The target is the BON domain-containing protein from Streptomyces.

Target sequence: MIGDHGVLTGIVSRSDLLETFVRSDVEIRGEVERDVLGRILGLEKGTVAVEVREGAVTLRGPVPDPRLVPVAVGLCQGVEGVVAVDAHLAAVRAD

Starting binder, a 63-residue minibinder: PEAARRKAERYLASSSPLNRAIGRNILEIIAAGMDWLAAVIPDMSPEQLRALHEFMERRRNNQ

Every statement about binding here traces back to a computed score for a predicted interface, and the structures are predicted too; nothing has been measured.

## Step 1: N19D

The starting design is the first incumbent. Its N19 sits in helix 2 and has no lasting contact with the target. The swap to aspartate trades a neutral polar side chain for a negatively charged one of similar size. Should I expect N19D to boost binding?

No, expect no change. The model ranks the two designs about equally, so N19 stays. D19 doesn't reach the target either, which probably explains why the new charge hardly registers.

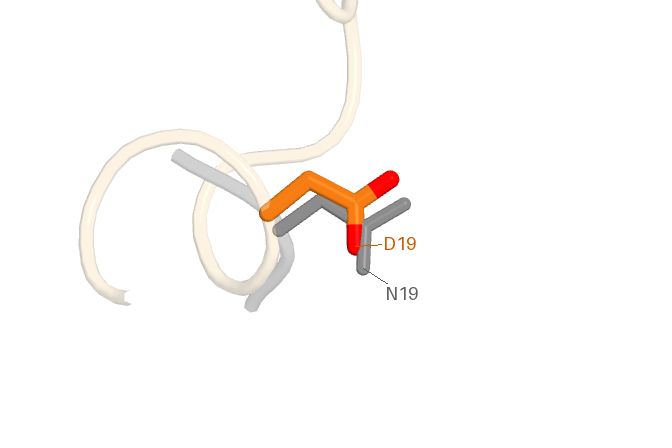
Close-up of N19D, with the old side chain in gray and the new one in orange; target residues are shown in blue, but none is close enough to be drawn here. Dashes in these pictures mark polar contacts in a single prediction; the discussion ignores those that don't recur across predictions.

## Step 2: F55Y

F55 is in helix 4 of the binder, with its ring against the target's V36, I40, L75, G78 and V79. Tyrosine keeps the aromatic ring and adds a hydroxyl. Is the binding of the binder to the target lower or higher after F55Y?

Neither; predicted binding is essentially the same, and the incumbent keeps F55. Y55 still rests against I40, L75 and G78, and its side chain gains a hydrogen bond to the backbone of L75. Nearby, the binder's E54 forms a salt bridge with the target's R39. The new polar contacts may roughly offset the lost contacts with V36 and V79.

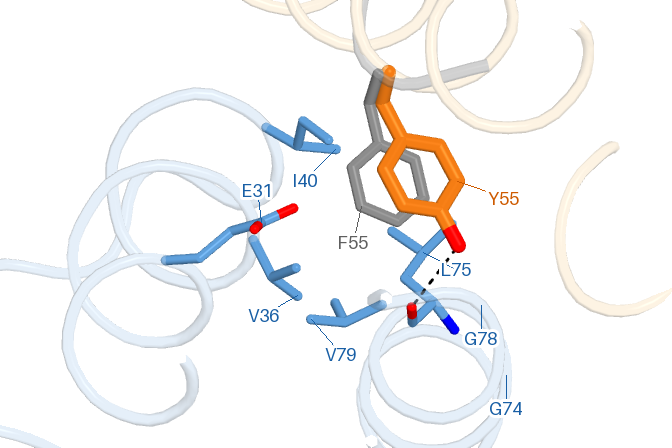
Close-up of F55Y, with the target's E31, V36, I40, G74, L75, G78 and V79.

## Step 3: L37V/Q48I/F55Q

Three swaps arrive together. L37, in helix 3, only grazes the target's V71 and L75. Q48, in helix 4, lies against I40 and hydrogen-bonds to its backbone. F55 has the broad nonpolar contact described in step 2. The new residues are a smaller nonpolar side chain at 37, a nonpolar one at 48 and a polar one at 55. Is L37V/Q48I/F55Q likely to strengthen binding?

No, it probably weakens it, and by a large margin; the incumbent stands. The binder is modelled in a different pose. There V37 touches I40 and L75, I48 sits against P70 and V71, and Q55 rests on L41 and L68 while hydrogen-bonding to the backbone of L41. Isoleucine's side chain can't replace the hydrogen bond Q48 made, which may contribute, but the three swaps can't be separated here.

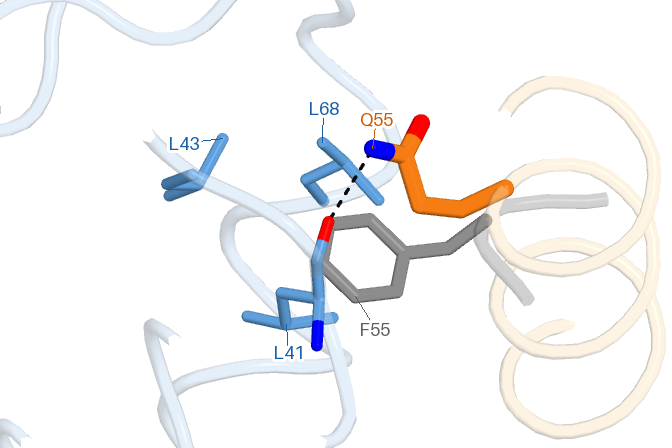
Close-up of F55Q, with the old binder laid onto the new pose and the target's L41, L43 and L68.

## Step 4: V40I

V40 sits in helix 3 against the target's R67 and V71. Isoleucine is also nonpolar, just slightly larger. Should I expect V40I to boost binding?

No, expect no change. The two designs are predicted to bind about equally well, and V40 stays. I40 of the binder keeps both contacts and adds the target's L68. The likely reason for the tie is that the swap preserves the nonpolar character of the position, with the extra bulk adding little.

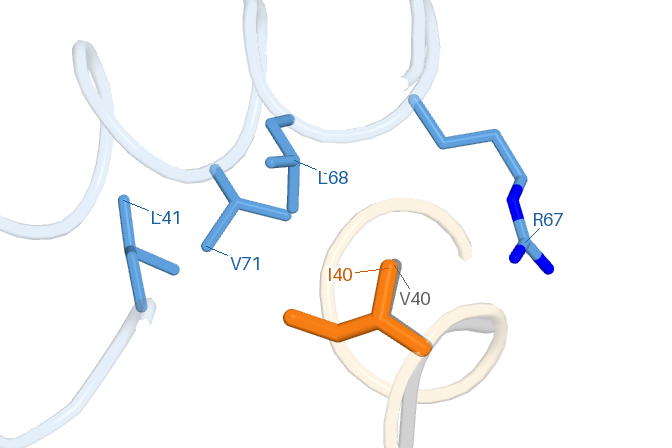
Close-up of V40I, with the target's L41, R67, L68 and V71.

## Step 5: L18E/N25L/R59T

Two of these swaps are in helix 2, where neither L18 nor N25 has a lasting contact with the target. The third is in helix 4, where R59 lies against the target's G78. Together they put a charge at 18, a nonpolar side chain at 25 and a shorter, uncharged one at 59. Is the binding of the binder to the target lower or higher after L18E/N25L/R59T?

Higher, the model predicts, so all three swaps are carried forward in a new incumbent. E18 and L25 still don't touch the target, and T59 only grazes G78. The gains appear at unchanged binder residues: L52 reaches L75, E54 forms a salt bridge with R39, and N62 rests against E80. Replacing the bulky arginine may have let helix 4 settle differently, but the credit can't be divided among the three.

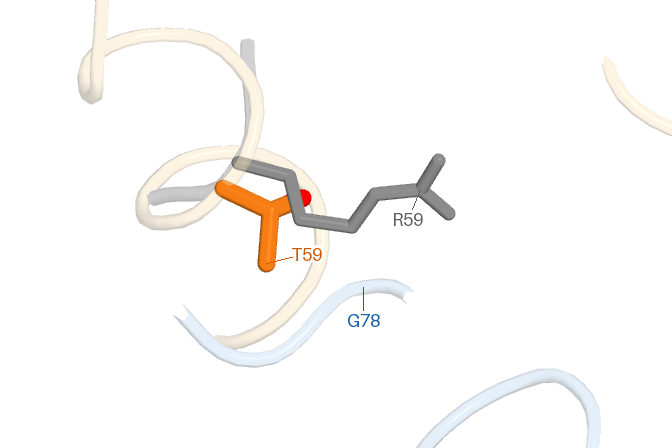
Close-up of R59T, with the target's G78.

## Step 6: T59A

Position 59 is now a threonine, just brushing the target's G78. Alanine is smaller still and has no hydroxyl. Is T59A likely to strengthen binding?

Yes, likely. The design is predicted to bind better, and A59 joins the incumbent. A59 sits more firmly against G78, and the binder's F55 now touches G78 too, while W36 gives up its contact with L75. As a single swap, this one isolates position 59: a small, nonpolar side chain seems to suit the surface around a glycine better than threonine does.

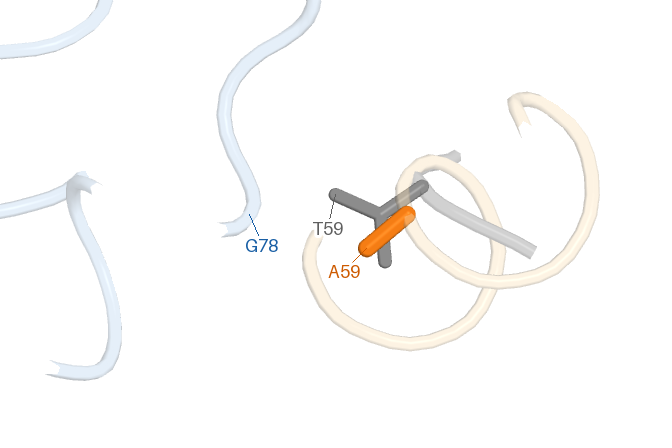
Close-up of T59A, with the target's G78.

## Step 7: H53Y

H53 is in helix 4 but has no lasting contact with the target. Tyrosine replaces it with a larger aromatic side chain. Should I expect H53Y to boost binding?

No, expect no change. The prediction is a tie, so H53 remains. Y53 makes no lasting contact either, so the extra aromatic surface probably has nothing on the target to work with.

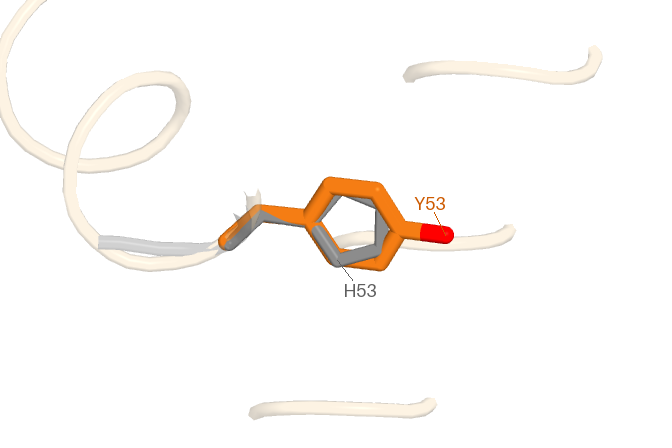
Close-up of H53Y; no target residue is close enough to be drawn.

## Step 8: A39V/E54M/F55L

In helix 3, the backbone of A39 hydrogen-bonds to the target's R67. In helix 4, E54 holds a salt bridge with R39, and F55 covers V36, I40, L75, G78 and V79. The replacements are all nonpolar: a bulkier side chain at 39, an uncharged one at 54 and a smaller, non-aromatic one at 55. Is the binding of the binder to the target lower or higher after A39V/E54M/F55L?

Lower, according to the prediction, and the incumbent stays as it was. V39 only skims R67 without the hydrogen bond, M54 has no lasting contact, and L55 keeps just I40 and L75. Losing polar, charged and nonpolar contacts together plausibly hurts, though this step can't say which loss matters most.

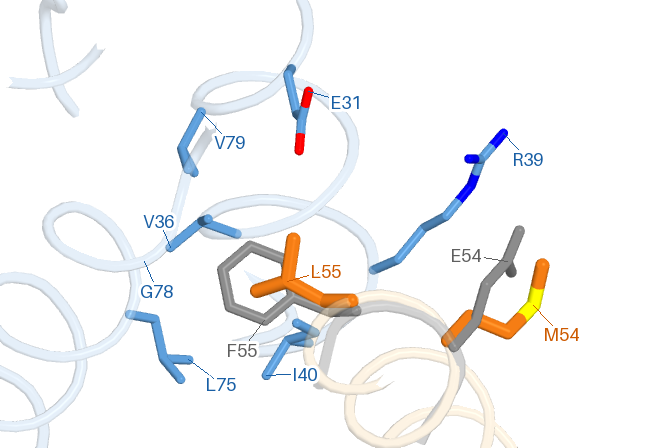
Close-up of F55L and E54M, with the target's E31, V36, R39, I40, L75, G78 and V79.

## Step 9: N19D

This is the swap from step 1, now made in an incumbent that carries E18, L25 and A59. N19 still has no lasting contact with the target from its place in helix 2. Is N19D likely to strengthen binding?

No, probably neutral. Predicted binding is again about the same, and N19 stays. D19 remains out of contact, so the changes nearby in helix 2 don't seem to give its charge a role at the interface.

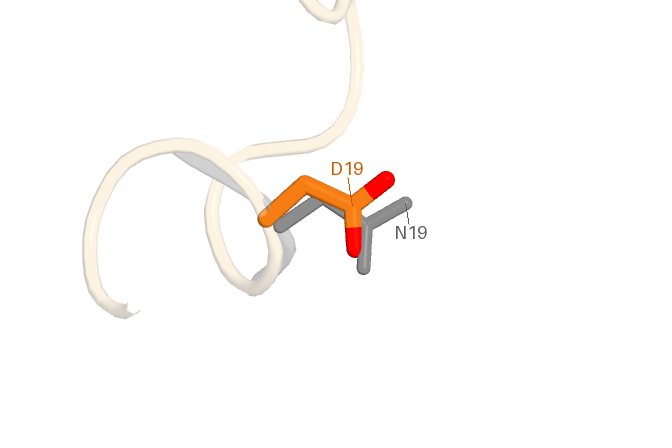
Close-up of N19D in the later design; no target residue is close enough to be drawn.

## Step 10: L52D/A59G/N62T

All three positions are in helix 4 or at its end. L52 rests against the target's I40 and L75, A59 against G78, and N62 against E80. The swaps put an acid at 52, remove the side chain at 59 and place a different polar residue at 62. Should I expect L52D/A59G/N62T to boost binding?

No, expect a decline, and a large one. The incumbent is kept. The model can't place this variant on the target with any confidence, so there are no new contacts to interpret. A negative charge in place of a nonpolar side chain at 52 is a plausible cause, but the other two swaps may share the blame.

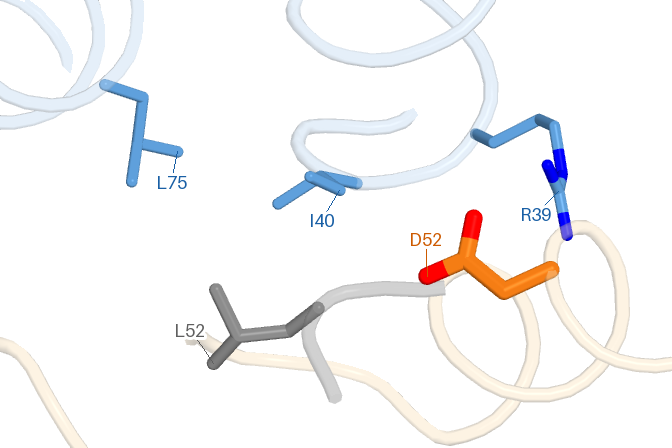
Close-up of L52D, with the variant laid onto the earlier design's pose and the target's R39, I40 and L75.

## Step 11: W36Y/A51G/A59L

W36, in helix 3, covers the target's P70, V71 and G74. In helix 4, A51 touches R39 and I40, and A59 touches G78. The swaps bring a smaller aromatic at 36, no side chain at 51 and a larger nonpolar one at 59. Is the binding of the binder to the target lower or higher after W36Y/A51G/A59L?

Lower, and by a large margin in the prediction, so none of the three is kept. Y36 loses G74, G51 just grazes R39 and I40, and L59 still meets G78. Elsewhere, L52 loses L75 and N62 loses E80, while the binder's R50 comes near the target's R39, positive beside positive. Less side chain at 36 and 51 probably means less coverage, but the swaps can't be ranked.

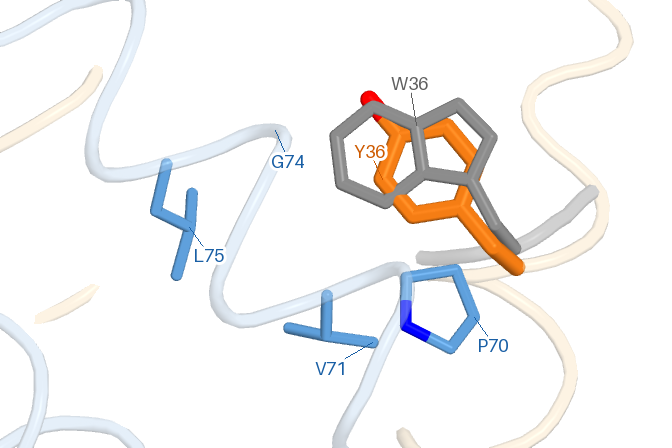
Close-up of W36Y, with the target's P70, V71, G74 and L75.

## Step 12: L52E

Here position 52 is changed alone. L52 lies in helix 4 against the target's I40 and L75, and glutamate would put a negatively charged side chain there. Is L52E likely to strengthen binding?

No, it probably weakens it, again by a large margin, and L52 stays. The model finds no placement it trusts, so E52's contacts can't be read. With only one swap, the drop belongs to position 52. A charged side chain is likely a poor partner for the nonpolar I40 and L75.

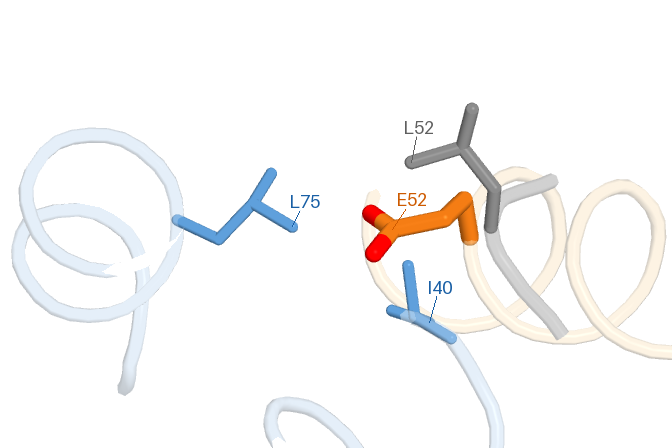
Close-up of L52E, with the variant laid onto the earlier design's pose and the target's I40 and L75.

## Step 13: Q48H

The side chain of Q48, in helix 4, hydrogen-bonds to the backbone of the target's I40. Histidine is also polar, but it carries a ring. Should I expect Q48H to boost binding?

No, expect a decline. The predicted binding is worse, and the incumbent keeps Q48. H48 still rests against I40 but without the hydrogen bond, which is the likeliest reason for the loss. The binder's R58 also comes close to the target's R39, two positive charges near each other.

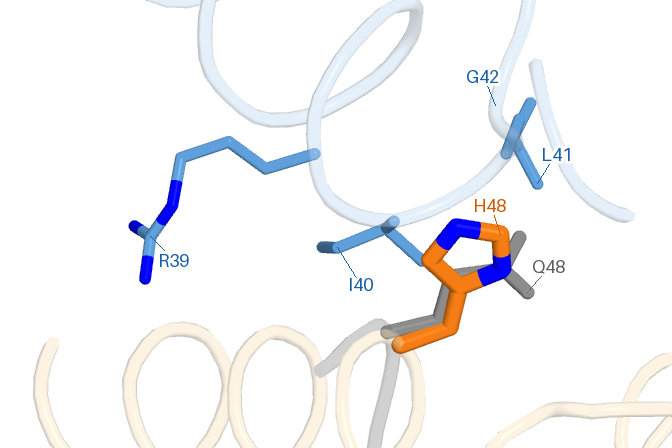
Close-up of Q48H, with the target's R39, I40, L41 and G42.

## Step 14: F55Q

F55Q was part of the trio in step 3; now it stands alone. F55 still covers the target's V36, I40, L75, G78 and V79 from helix 4, and glutamine would replace its ring with a polar chain. Is the binding of the binder to the target lower or higher after F55Q?

Neither; the two are predicted to be essentially the same, and F55 stays. Q55 touches I40 and hydrogen-bonds to E31, which may compensate for the lost nonpolar contact. R58 again sits near R39, here without an apparent cost. In this background F55Q is tolerated, so it alone is a doubtful explanation for the collapse in step 3.

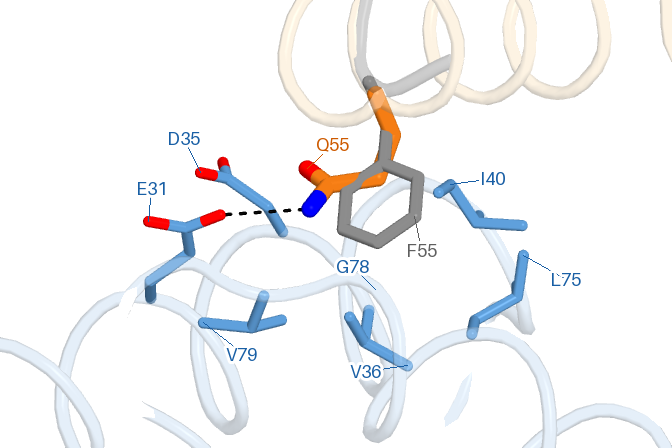
Close-up of F55Q, with the target's E31, D35, V36, I40, L75, G78 and V79.

## Step 15: E2P

E2 is near the start of the binder, in helix 1, with no lasting contact with the target. Proline removes its negative charge and is a much more rigid residue. Is E2P likely to strengthen binding?

Yes, likely. The model predicts better binding, and P2 enters the incumbent. P2 doesn't touch the target either, and no other contact changes, so the contacts don't explain this gain.

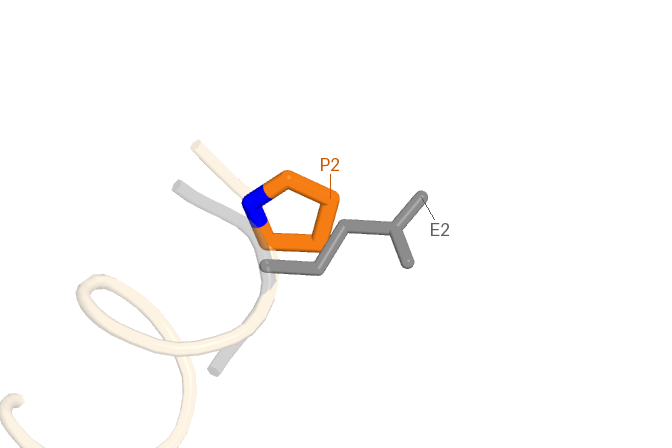
Close-up of E2P; no target residue is close enough to be drawn.

## Step 16: D43E/E54R/F55M

D43, in helix 3, forms a salt bridge with the target's R67. In helix 4, E54 pairs with R39, and F55 makes its wide nonpolar contact. The swaps lengthen the acid at 43, reverse the charge at 54 and put a flexible nonpolar chain at 55. Should I expect D43E/E54R/F55M to boost binding?

No, expect a decline. Predicted binding is worse, and the incumbent is unchanged. E43 keeps the bridge to R67 but comes near the target's D65, also negative. R54 faces R39, positive against positive. M55 keeps V36, I40 and L75 but loses G78 and V79, and N62 loses E80. The two charge clashes are likely contributors, though the swaps weren't separated.

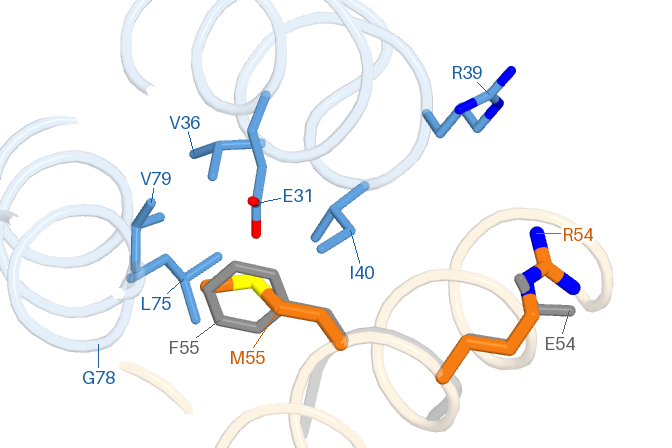
Close-up of F55M and E54R, with the target's E31, V36, R39, I40, L75, G78 and V79.

## Step 17: E54Q

E54 is tested alone. From helix 4 it forms a salt bridge with the target's R39, and glutamine keeps its size and polarity but drops the charge. Is the binding of the binder to the target lower or higher after E54Q?

Neither; predicted binding is essentially the same, and E54 stays. Q54 has no lasting contact, so the salt bridge is gone at no visible cost. The bridge probably adds little to the predicted binding.

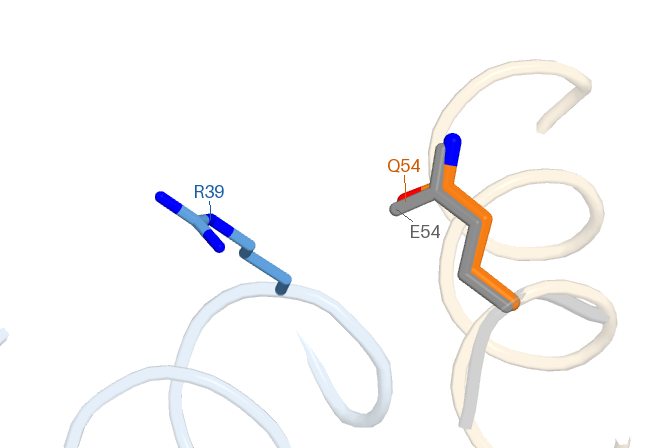
Close-up of E54Q, with the target's R39.

## Step 18: L52A

Position 52 comes up once more. L52 spans the target's I40 and L75 from helix 4, and alanine stays nonpolar but is much smaller. Is L52A likely to strengthen binding?

No, it probably weakens it, and L52 is retained. A52 still touches I40 but no longer reaches L75, although W36 picks up L75 instead. The shorter side chain likely leaves too little nonpolar contact at this spot.

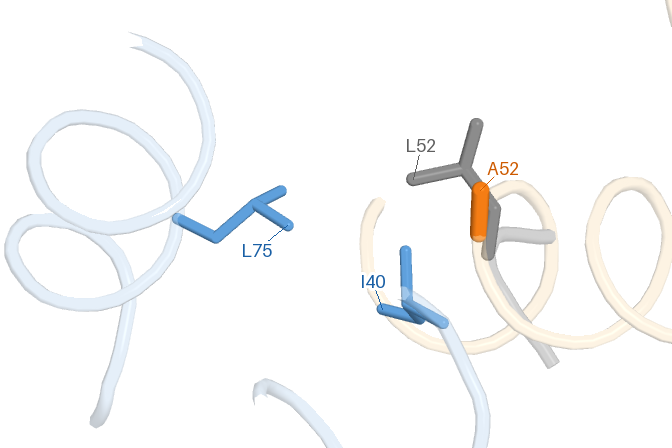
Close-up of L52A, with the target's I40 and L75.

## The final design

The incumbent from step 15 is the overall best. It differs from the start by E2P, L18E, N25L and R59A, and it is predicted to bind far better.

Final binder sequence: PPAARRKAERYLASSSPENRAIGRLILEIIAAGMDWLAAVIPDMSPEQLRALHEFMERARNNQ

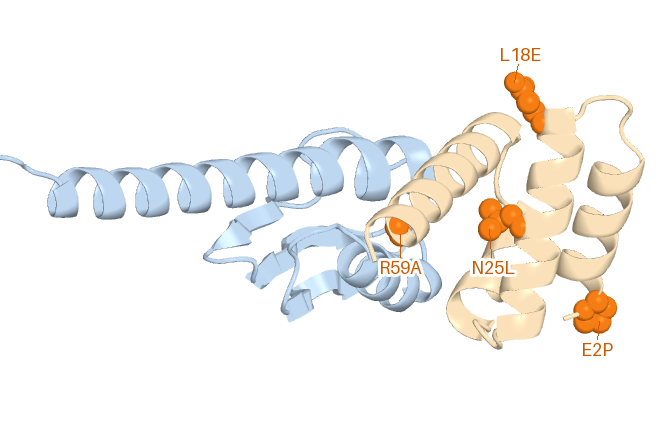
The whole final complex, with the target in pale blue, the binder in pale orange and the side chains that differ from the start as orange spheres.

## What this target wants from a binder

The predictions favor two binder helices working together. Helix 3 brings W36 to the target's P70, V71 and G74, and V40 to V71 and R67. The backbone of A39 and the acid of D43 both engage R67. Helix 4 centers on I40, with L52 extending to L75.

The clearest lesson is at position 52, which favors a large nonpolar side chain. Alanine is predicted to be worse and glutamate far worse, and aspartate appears only in a group that also does far worse. Position 48 favors glutamine, whose side chain hydrogen-bonds to the backbone of I40. Histidine loses that bond and ranks worse, and isoleucine appears only in a failing trio.

Position 59 favors something small: alanine beats threonine beside G78. Leucine and glycine fare badly there, but only alongside other swaps. Position 40 wants a nonpolar side chain, and valine and isoleucine do equally well.

Some contacts look more important than the predictions suggest. At 55, phenylalanine, tyrosine and glutamine rank alike when swapped singly, while leucine and methionine appear only in losing groups. At 54, losing the salt bridge with R39 costs nothing visible, though putting a positive charge there is best avoided.

W36, A39, D43 and A51 were changed only in groups that ranked lower, so keeping them is the cautious choice rather than a proven need. Away from the interface, 19 and 53 look indifferent, and the gain from E2P is a reminder that contacts don't account for everything in these predictions.